# Nanobody design against ribose-phosphate pyrophosphokinase

The target was ribose-phosphate pyrophosphokinase, possibly a single domain of it: MFELTYKDSYHVERTLKYEDYEALMLALSGCVTLPDTLYVTSLTFNGKEVYQGLVGDLYRFLSDTEFLHQN

The starting nanobody, numbered sequentially like the target: QVQLVESGGGLVQAGGSLRLSCAASGATVDNLLITWFRQAPGKEREFVAAVMPKSGFPTYLPSVKGRFTISRDNAKNTVYLQMSSLKPEDTAVYYCGGRLYGSSGSIYDADYWGQGTQVTVSS

Computed backbone of the complex, before any changes:
Amino acid sequence: MFELTYKDSYHVERTLKYEDYEALMLALSGCVTLPDTLYVTSLTFNGKEVYQGLVGDLYRFLSDTEFLHQN
Amino acid sequence: QVQLVESGGGLVQAGGSLRLSCAASGATVDNLLITWFRQAPGKEREFVAAVMPKSGFPTYLPSVKGRFTISRDNAKNTVYLQMSSLKPEDTAVYYCGGRLYGSSGSIYDADYWGQGTQVTVSS
Repeated sequence: MFELTYKDSYHVERTLKYEDYEALMLALSGCVTLPDTLYVTSLTFNGKEVYQGLVGDLYRFLSDTEFLHQN
Repeated sequence: QVQLVESGGGLVQAGGSLRLSCAASGATVDNLLITWFRQAPGKEREFVAAVMPKSGFPTYLPSVKGRFTISRDNAKNTVYLQMSSLKPEDTAVYYCGGRLYGSSGSIYDADYWGQGTQVTVSS
């Protein structure tokens, strides 16, 4: 379970939930994606914070990180 | 004001090990996203590793994964980069970068920078 918390273009905090890594990667590669310049205040994987940064850097971060081998 | 000071660089034979240190002041390391970068002559600076402020979750450049380990010692307010199985292509100036927890910015960049420490790996 991933939870993505970001600030939208009006600086309002919003949270999206994804069942697994594949669901999150599909959403990031879809036709309707969050603007690259938005700020992710927190991405959690099973409650553990694994990322904070720009939306535009998420795909690279997730591609470089192996969550199936994390303990 | 946040200051970062690197140490531990030097000359090492291929296959050898070094541990780099990033000592922080002006903020605690559990409130900083601490990132290691490196820059070889004639190349762009590249991300090497980062550690998340609260969780301590580590992230690595794929080419160093399994060889480098980032860790944190909150008592010494210091982040370490343990480098093992070093190769000549790891030769670079290594920089410690930081961003305050909650501050907007890319994980692949930093707001605060150290002076850099040279790592040279000879064959």

Every structure and binding outcome here was computed, not measured.

## Trial 1: F57→Y and S106→G

In our computational screen, the binder swaps F57→Y and S106→G were predicted to weaken binding greatly. F57, in CDR2, had rested against target K48, V50, T65 and F67, while S106, in CDR3, had touched target L54 and hydrogen-bonded to target D57. With a hydroxyl added at one site and removed at the other, no reliable complex emerged. The starting design remained the current lead.

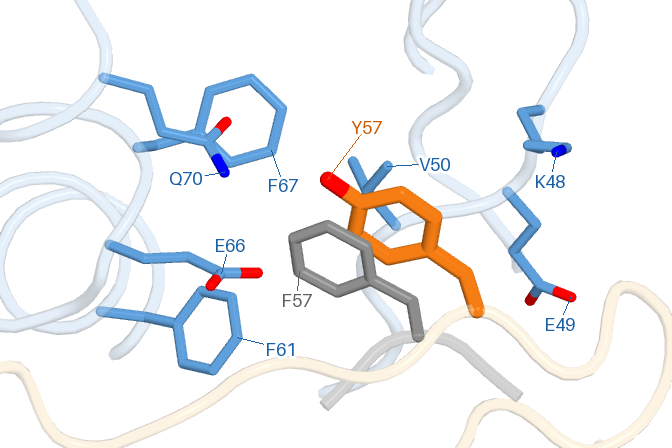
F57→Y near target K48, V50 and F67, with the old side chain gray, the new one orange and target residues blue. In every panel, a dashed line is a polar contact in that particular model; the text counts only contacts that most of the models share.

## Trial 2: F57→Y and S103→I

Predicted affinity after F57→Y and S103→I stood far below that of the current lead. S103 had hydrogen-bonded to target Y39 through its backbone, and the variant could not be placed with confidence. Tyrosine was common to both trials so far, suggesting that its hydroxyl suited the largely nonpolar patch poorly, though either partner swap could also have done harm.

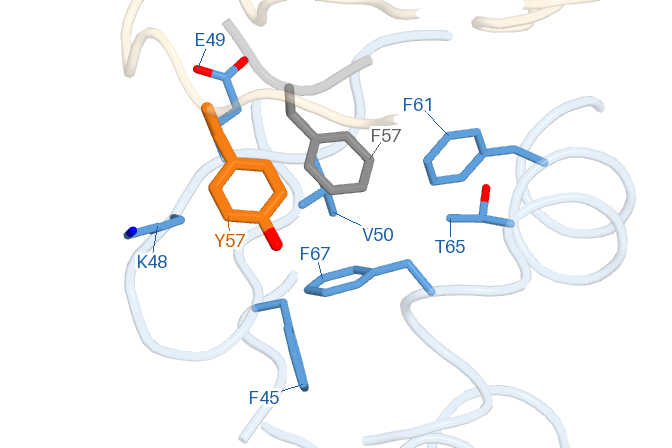
F57→Y among target V50, F61, T65 and F67.

## Trial 3: M52→H and S55→R

Due to M52→H and S55→R, the modelled interaction was severely undermined. In CDR2, M52 had lain against target V50 and Y51, and S55 had met target K48 and E49, hydrogen-bonding to the latter's backbone. The variant had no dependable binding mode. Histidine may have been too polar for its site, or arginine may have been repelled by target K48.

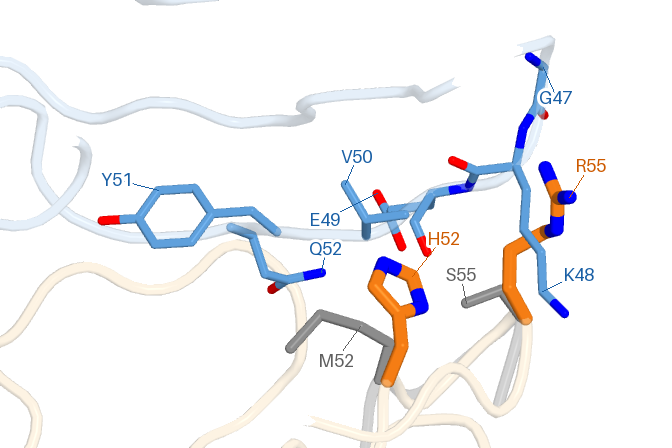
M52→H and S55→R laid onto the earlier design's pose, beside target K48, E49, V50 and Y51.

## Trial 4: P58→I and S104→E

The swaps P58→I and S104→E were predicted to strengthen binding. E104 kept the serine's contact with target Y39 and added a salt bridge to target K7, whereas position 58 made no lasting contact before or after. Binder F47 also reached target F61, and binder T59 and P62 reached target T65. The charge pair was a plausible cause, though removing proline might have reshaped CDR2. This variant became the current lead.

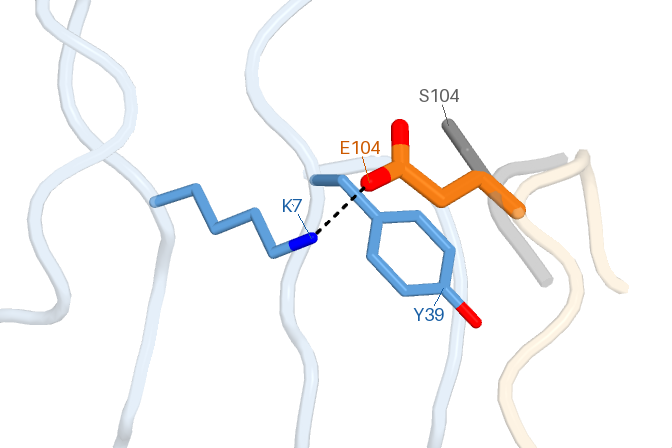
S104→E with target K7 and Y39.

## Trial 5: F57→E and E104→W

Computed affinity after F57→E and E104→W fell far below that of the current lead. The first swap put a charge where a ring had met target V50 and F67, and the second removed the partner of target K7. Either could explain why no convincing complex was found.

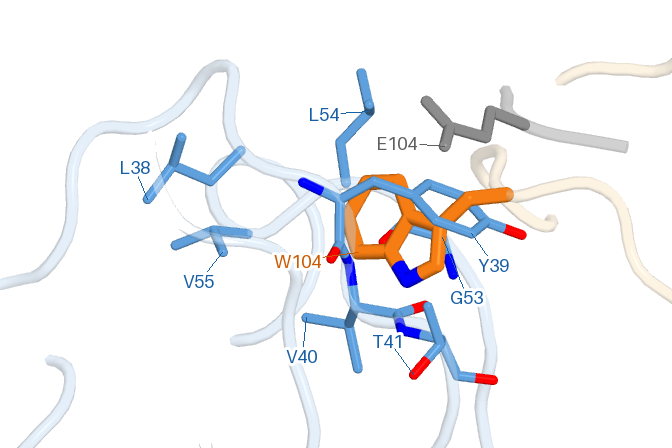
E104→W laid onto the earlier design's pose, near target Y39, T41 and L54.

## Trial 6: S106→T

With S106→T, the predicted interaction was undermined. Threonine still touched target L54 and hydrogen-bonded to target D57, but binder F47 parted from target F61, and binder P53 from target Q52. The extra methyl group may have shifted how the nanobody sat, even with the local contacts intact.

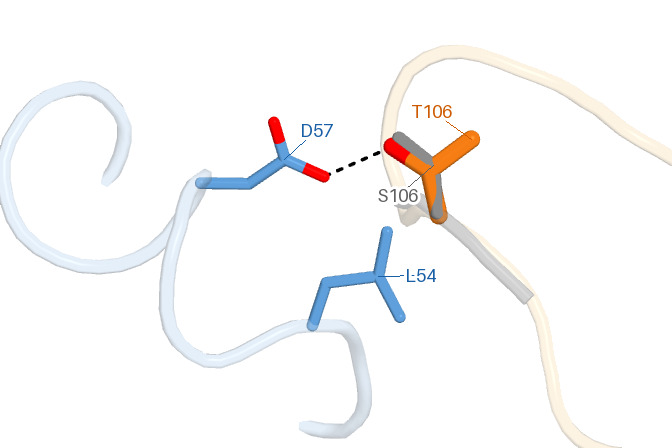
S106→T with target L54 and D57.

## Trial 7: I34→V and D109→N

Our screen predicted that I34→V and D109→N would strengthen binding. Neither position held a stable contact with the target in either design, so the effect was presumably indirect. Binder F57 gained contact with target T65, binder T59 exchanged packing against T65 for a hydrogen bond, and the backbone of binder I58 bonded to target Q70. Binder F47 and P62 let go of target F61 and T65, respectively. Both swaps entered the current lead, their separate contributions unknown.

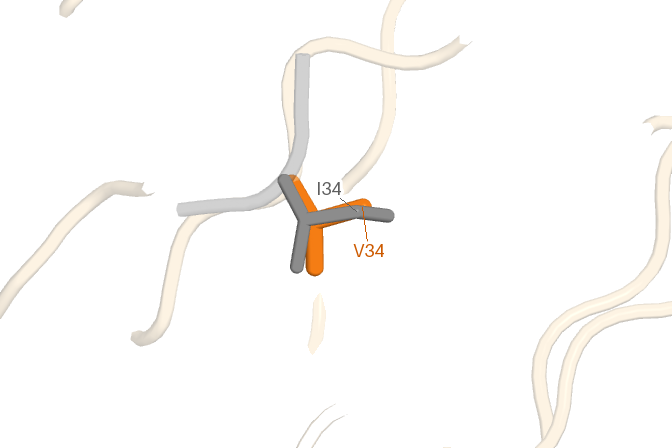
I34→V, with no target residue close enough to be drawn.

## Trial 8: T59→G and Y101→F

Expected affinity after T59→G and Y101→F stood far below that of the current lead. T59 had leaned on target F61 and hydrogen-bonded to target T65, but glycine merely grazed T65, and binder F57 and I58 lost hold of target Q70. Position 101 only brushed target E49 and Q52 with either ring, making the missing threonine the likelier, though unproven, cause.

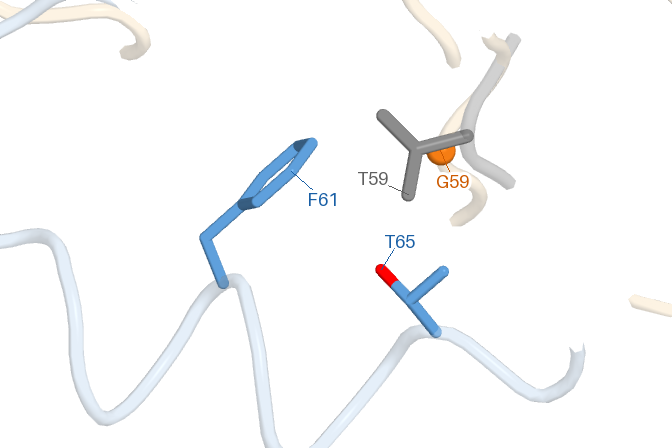
T59→G with target F61 and T65.

## Trial 9: S106→L

Due to S106→L, the computed interaction was badly undermined. Leucine could not replace serine's hydrogen bond to target D57, and the nanobody's placement became uncertain. Taken with the glycine and threonine variants, this suggested that the site beside target L54 favored both a hydroxyl and a small size.

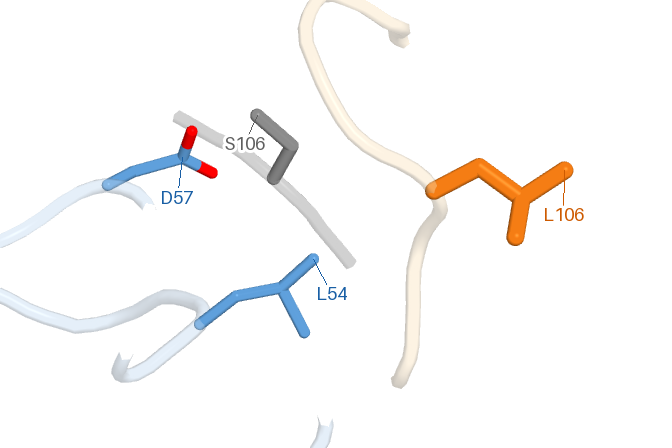
S106→L laid onto the earlier design's pose, beside target L54 and D57.

## Trial 10: Y108→V

In our screen, Y108→V was predicted to weaken binding sharply. This CDR3 tyrosine had lain against target D57 and R60 and hydrogen-bonded to the backbone of target F61. Valine, short and without a hydroxyl, probably could do neither job, and no trustworthy arrangement emerged.

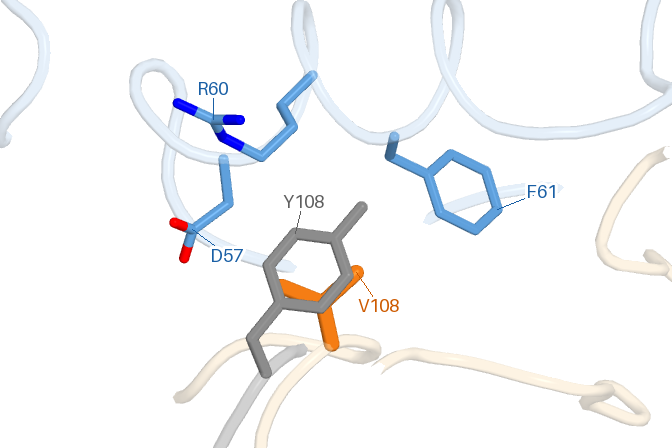
Y108→V with target D57, R60 and F61.

## Trial 11: F57→L and Y108→L

Modelled affinity after F57→L and Y108→L lay far below that of the current lead. F57 had by then been surrounded by target K48, V50, F61, T65, F67 and Q70. Leucine kept both positions hydrophobic but gave up the flat rings and the tyrosine's bond to target F61. The complex was left ill-defined, suggesting that hydrophobicity alone was insufficient at one or both sites.

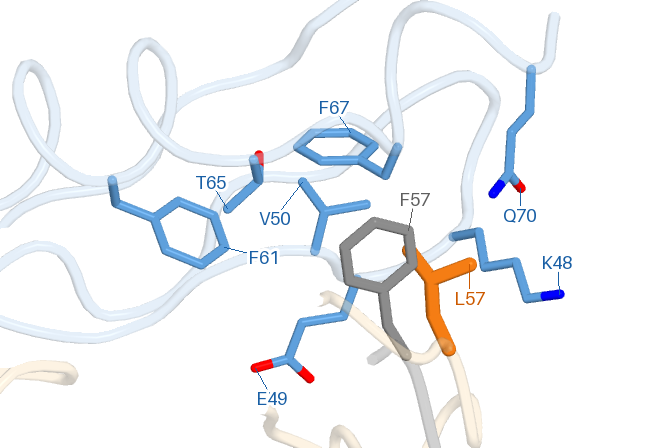
F57→L among target K48, V50, F61, T65 and F67.

## Trial 12: F57→V and I107→M

Due to F57→V and I107→M, the predicted interaction was heavily undermined. Of the ring's former partners, valine reached only target V50 and F67, while methionine kept isoleucine's contacts with target Y51 and F61. Binder M52 and Y101 gained contacts with target E49, but binder P53, S55 and I58 lost theirs with target Q52, K48 and Q70, respectively. The smaller footprint at 57 seemed the simplest explanation, although methionine could have contributed.

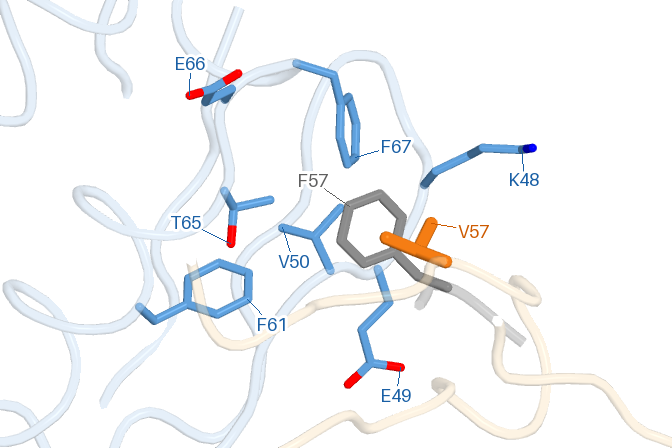
F57→V near target K48, V50, T65 and F67.

## Trial 13: Y108→Q

The swap Y108→Q was predicted to weaken binding greatly. Although glutamine could in principle hydrogen-bond, it gave no reliable complex. As with valine and leucine, the likely deficit was a rigid ring that could cover target D57 and R60 while holding a donor at the backbone of target F61.

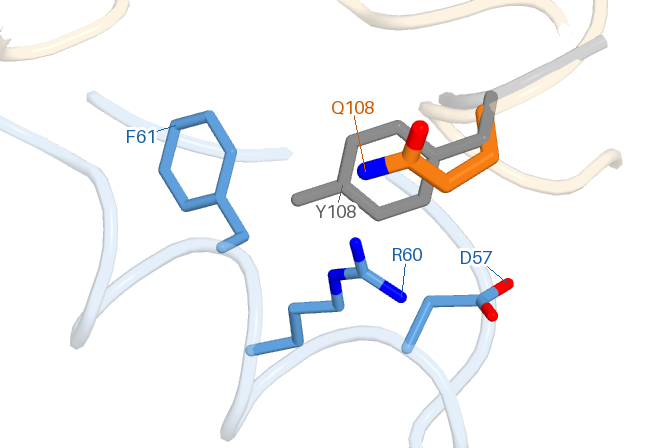
Y108→Q with target D57, R60 and F61.

## Trial 14: Y101→D

Predicted affinity after Y101→D stood above that of the current lead. Where tyrosine had only skimmed the surface, aspartate hydrogen-bonded to target Q52. Binder R99 now bonded to the backbone of Q52, and the backbone of binder G102 also engaged that residue. Binder F57 gained target L68, while contacts from binder P53 to target Q52 and from binder F57 and I58 to target Q70 disappeared. The new polar network apparently outweighed both these losses and the nearby negative charge of target E49. The swap was carried forward.

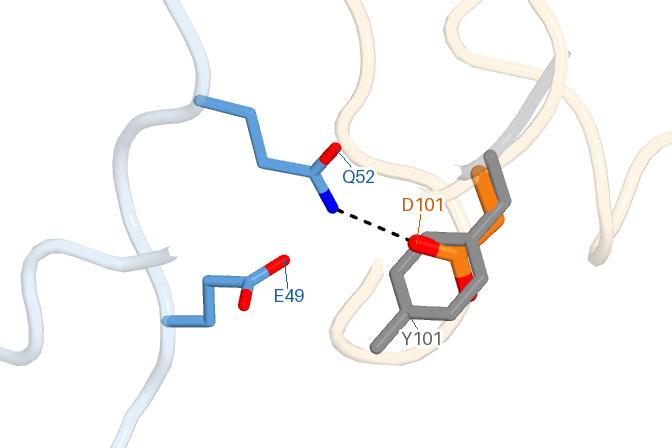
Y101→D with target E49 and Q52.

## Trial 15: E104→D and I107→P

With E104→D and I107→P, the modelled interaction was severely undermined. Aspartate still touched target Y39 but lost the salt bridge to target K7, probably for lack of reach. Proline kept target Y51 and F61 and added D57, yet may have strained CDR3. Binder F47 and M52 gained contacts, but binder F57 lost target T65 and L68, and binder T59 lost its bond to T65. The cost could not be assigned to either swap alone.

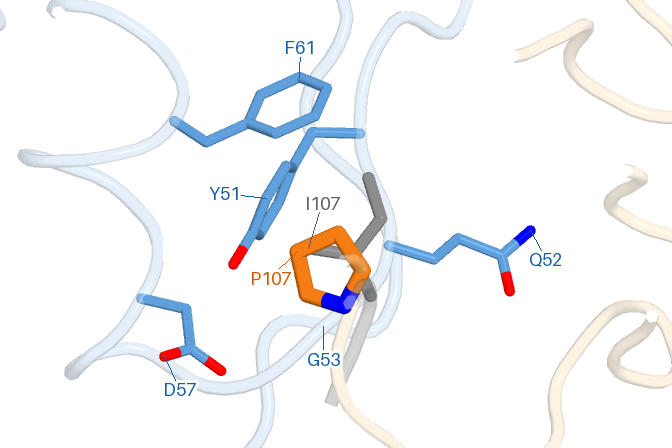
I107→P near target Y51, D57 and F61.

## Trial 16: G102→N

Our screen predicted that G102→N would weaken binding. The backbone hydrogen bond to target Q52 gave way to a glancing contact. Glycine may have allowed a loop shape that was harder to hold with a side chain attached.

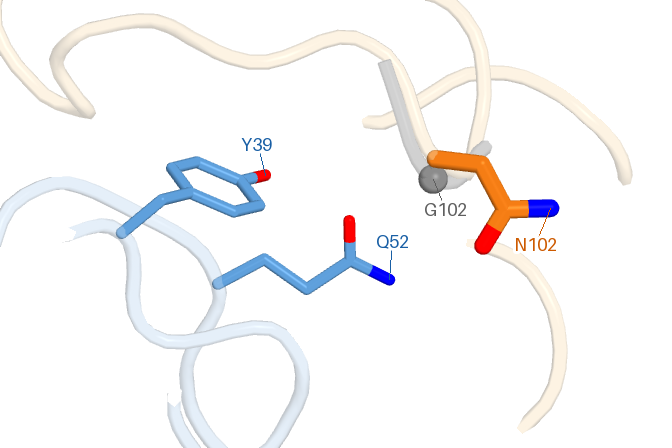
G102→N with target Y39 and Q52.

## Trial 17: D101→N and G102→P

Computed affinity after D101→N and G102→P dropped far below that of the current lead. Both original residues had hydrogen-bonded to target Q52, and the variant found no well-defined position. Proline's rigidity and lack of a backbone NH fitted the idea that this turn needed glycine, though the lost charge at 101 might also have mattered.

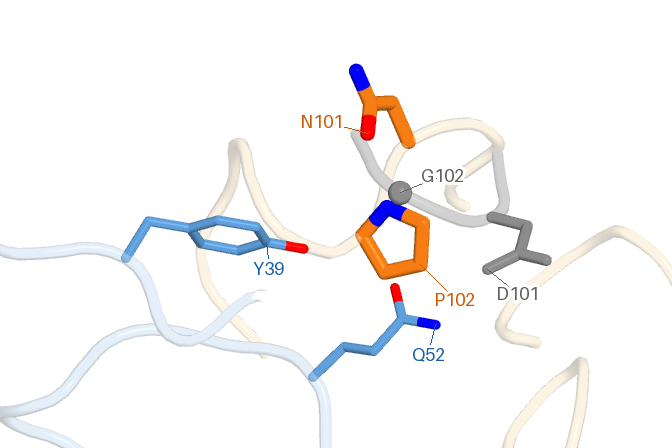
D101→N and G102→P laid onto the earlier design's pose, near target Y39 and Q52.

## Trial 18: R99→K

After R99→K, the predicted interaction was essentially undisturbed. Lysine lost arginine's hydrogen bond to the backbone of target Q52 and formed no persistent contact of its own, so that bond seemed to contribute little. The current lead kept R99.

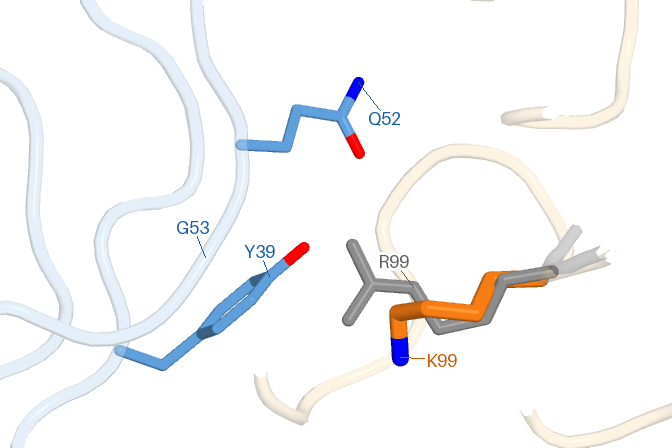
R99→K with target Y39, Q52 and G53.

## Trial 19: E104→M

In our screen, E104→M was predicted to weaken binding greatly. Methionine preserved the contact with target Y39 but could not form the salt bridge to target K7, and binder F57 slipped away from target L68. Because the swap came alone, it gave the clearest support for the importance of that charge pair.

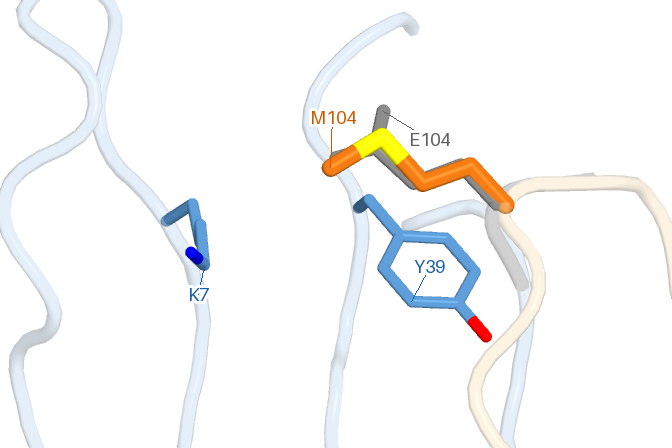
E104→M with target K7 and Y39.

## The final design: I34→V, P58→I, Y101→D, S104→E and D109→N

The best design overall came from trial 14: QVQLVESGGGLVQAGGSLRLSCAASGATVDNLLVTWFRQAPGKEREFVAAVMPKSGFITYLPSVKGRFTISRDNAKNTVYLQMSSLKPEDTAVYYCGGRLDGSEGSIYNADYWGQGTQVTVSS

It was predicted to bind far better than the starting nanobody, through a confidently modelled interface that also included a salt bridge from binder framework residue K65 to target E66.

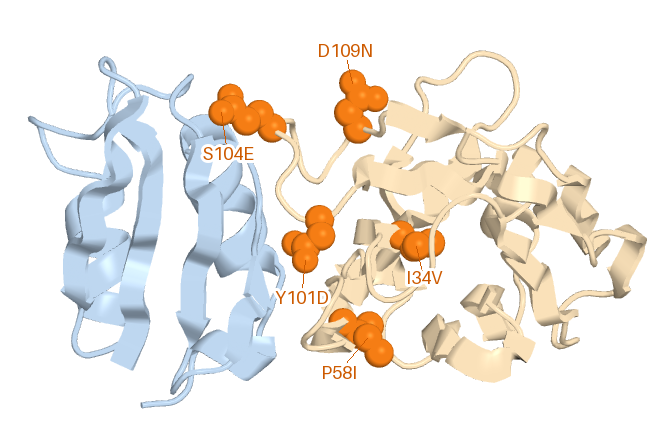
The whole final complex, with the target pale blue, the binder pale orange and side chains that differ from the start as orange spheres.

## What this target wanted from a binder

The predictions favored a CDR3 with glutamate at 104 to reach target K7, a small hydroxyl-bearing serine at 106 for target D57, and tyrosine at 108 across target D57, R60 and F61. They also favored aspartate at 101 and glycine at 102, both bonding to target Q52. Single swaps supported each preference, while position 99 accepted either arginine or lysine.

Against the nonpolar target surface of V50, Y51, F61 and F67, the better-ranked designs kept hydrophobic M52, F57 and I107, with the small polar S55 and T59 supplying hydrogen bonds nearby. These binder positions were changed only in paired swaps, so their individual requirements were less certain, as were the benefits of V34, I58 and N109.

The predictions disfavored extra bulk at binder position 106, loss of the ring at 108, loss of the charge at 104 and replacement of glycine at 102. Every variant that gave up binder F57 or put a proline into CDR3 was also expected to bind far more weakly.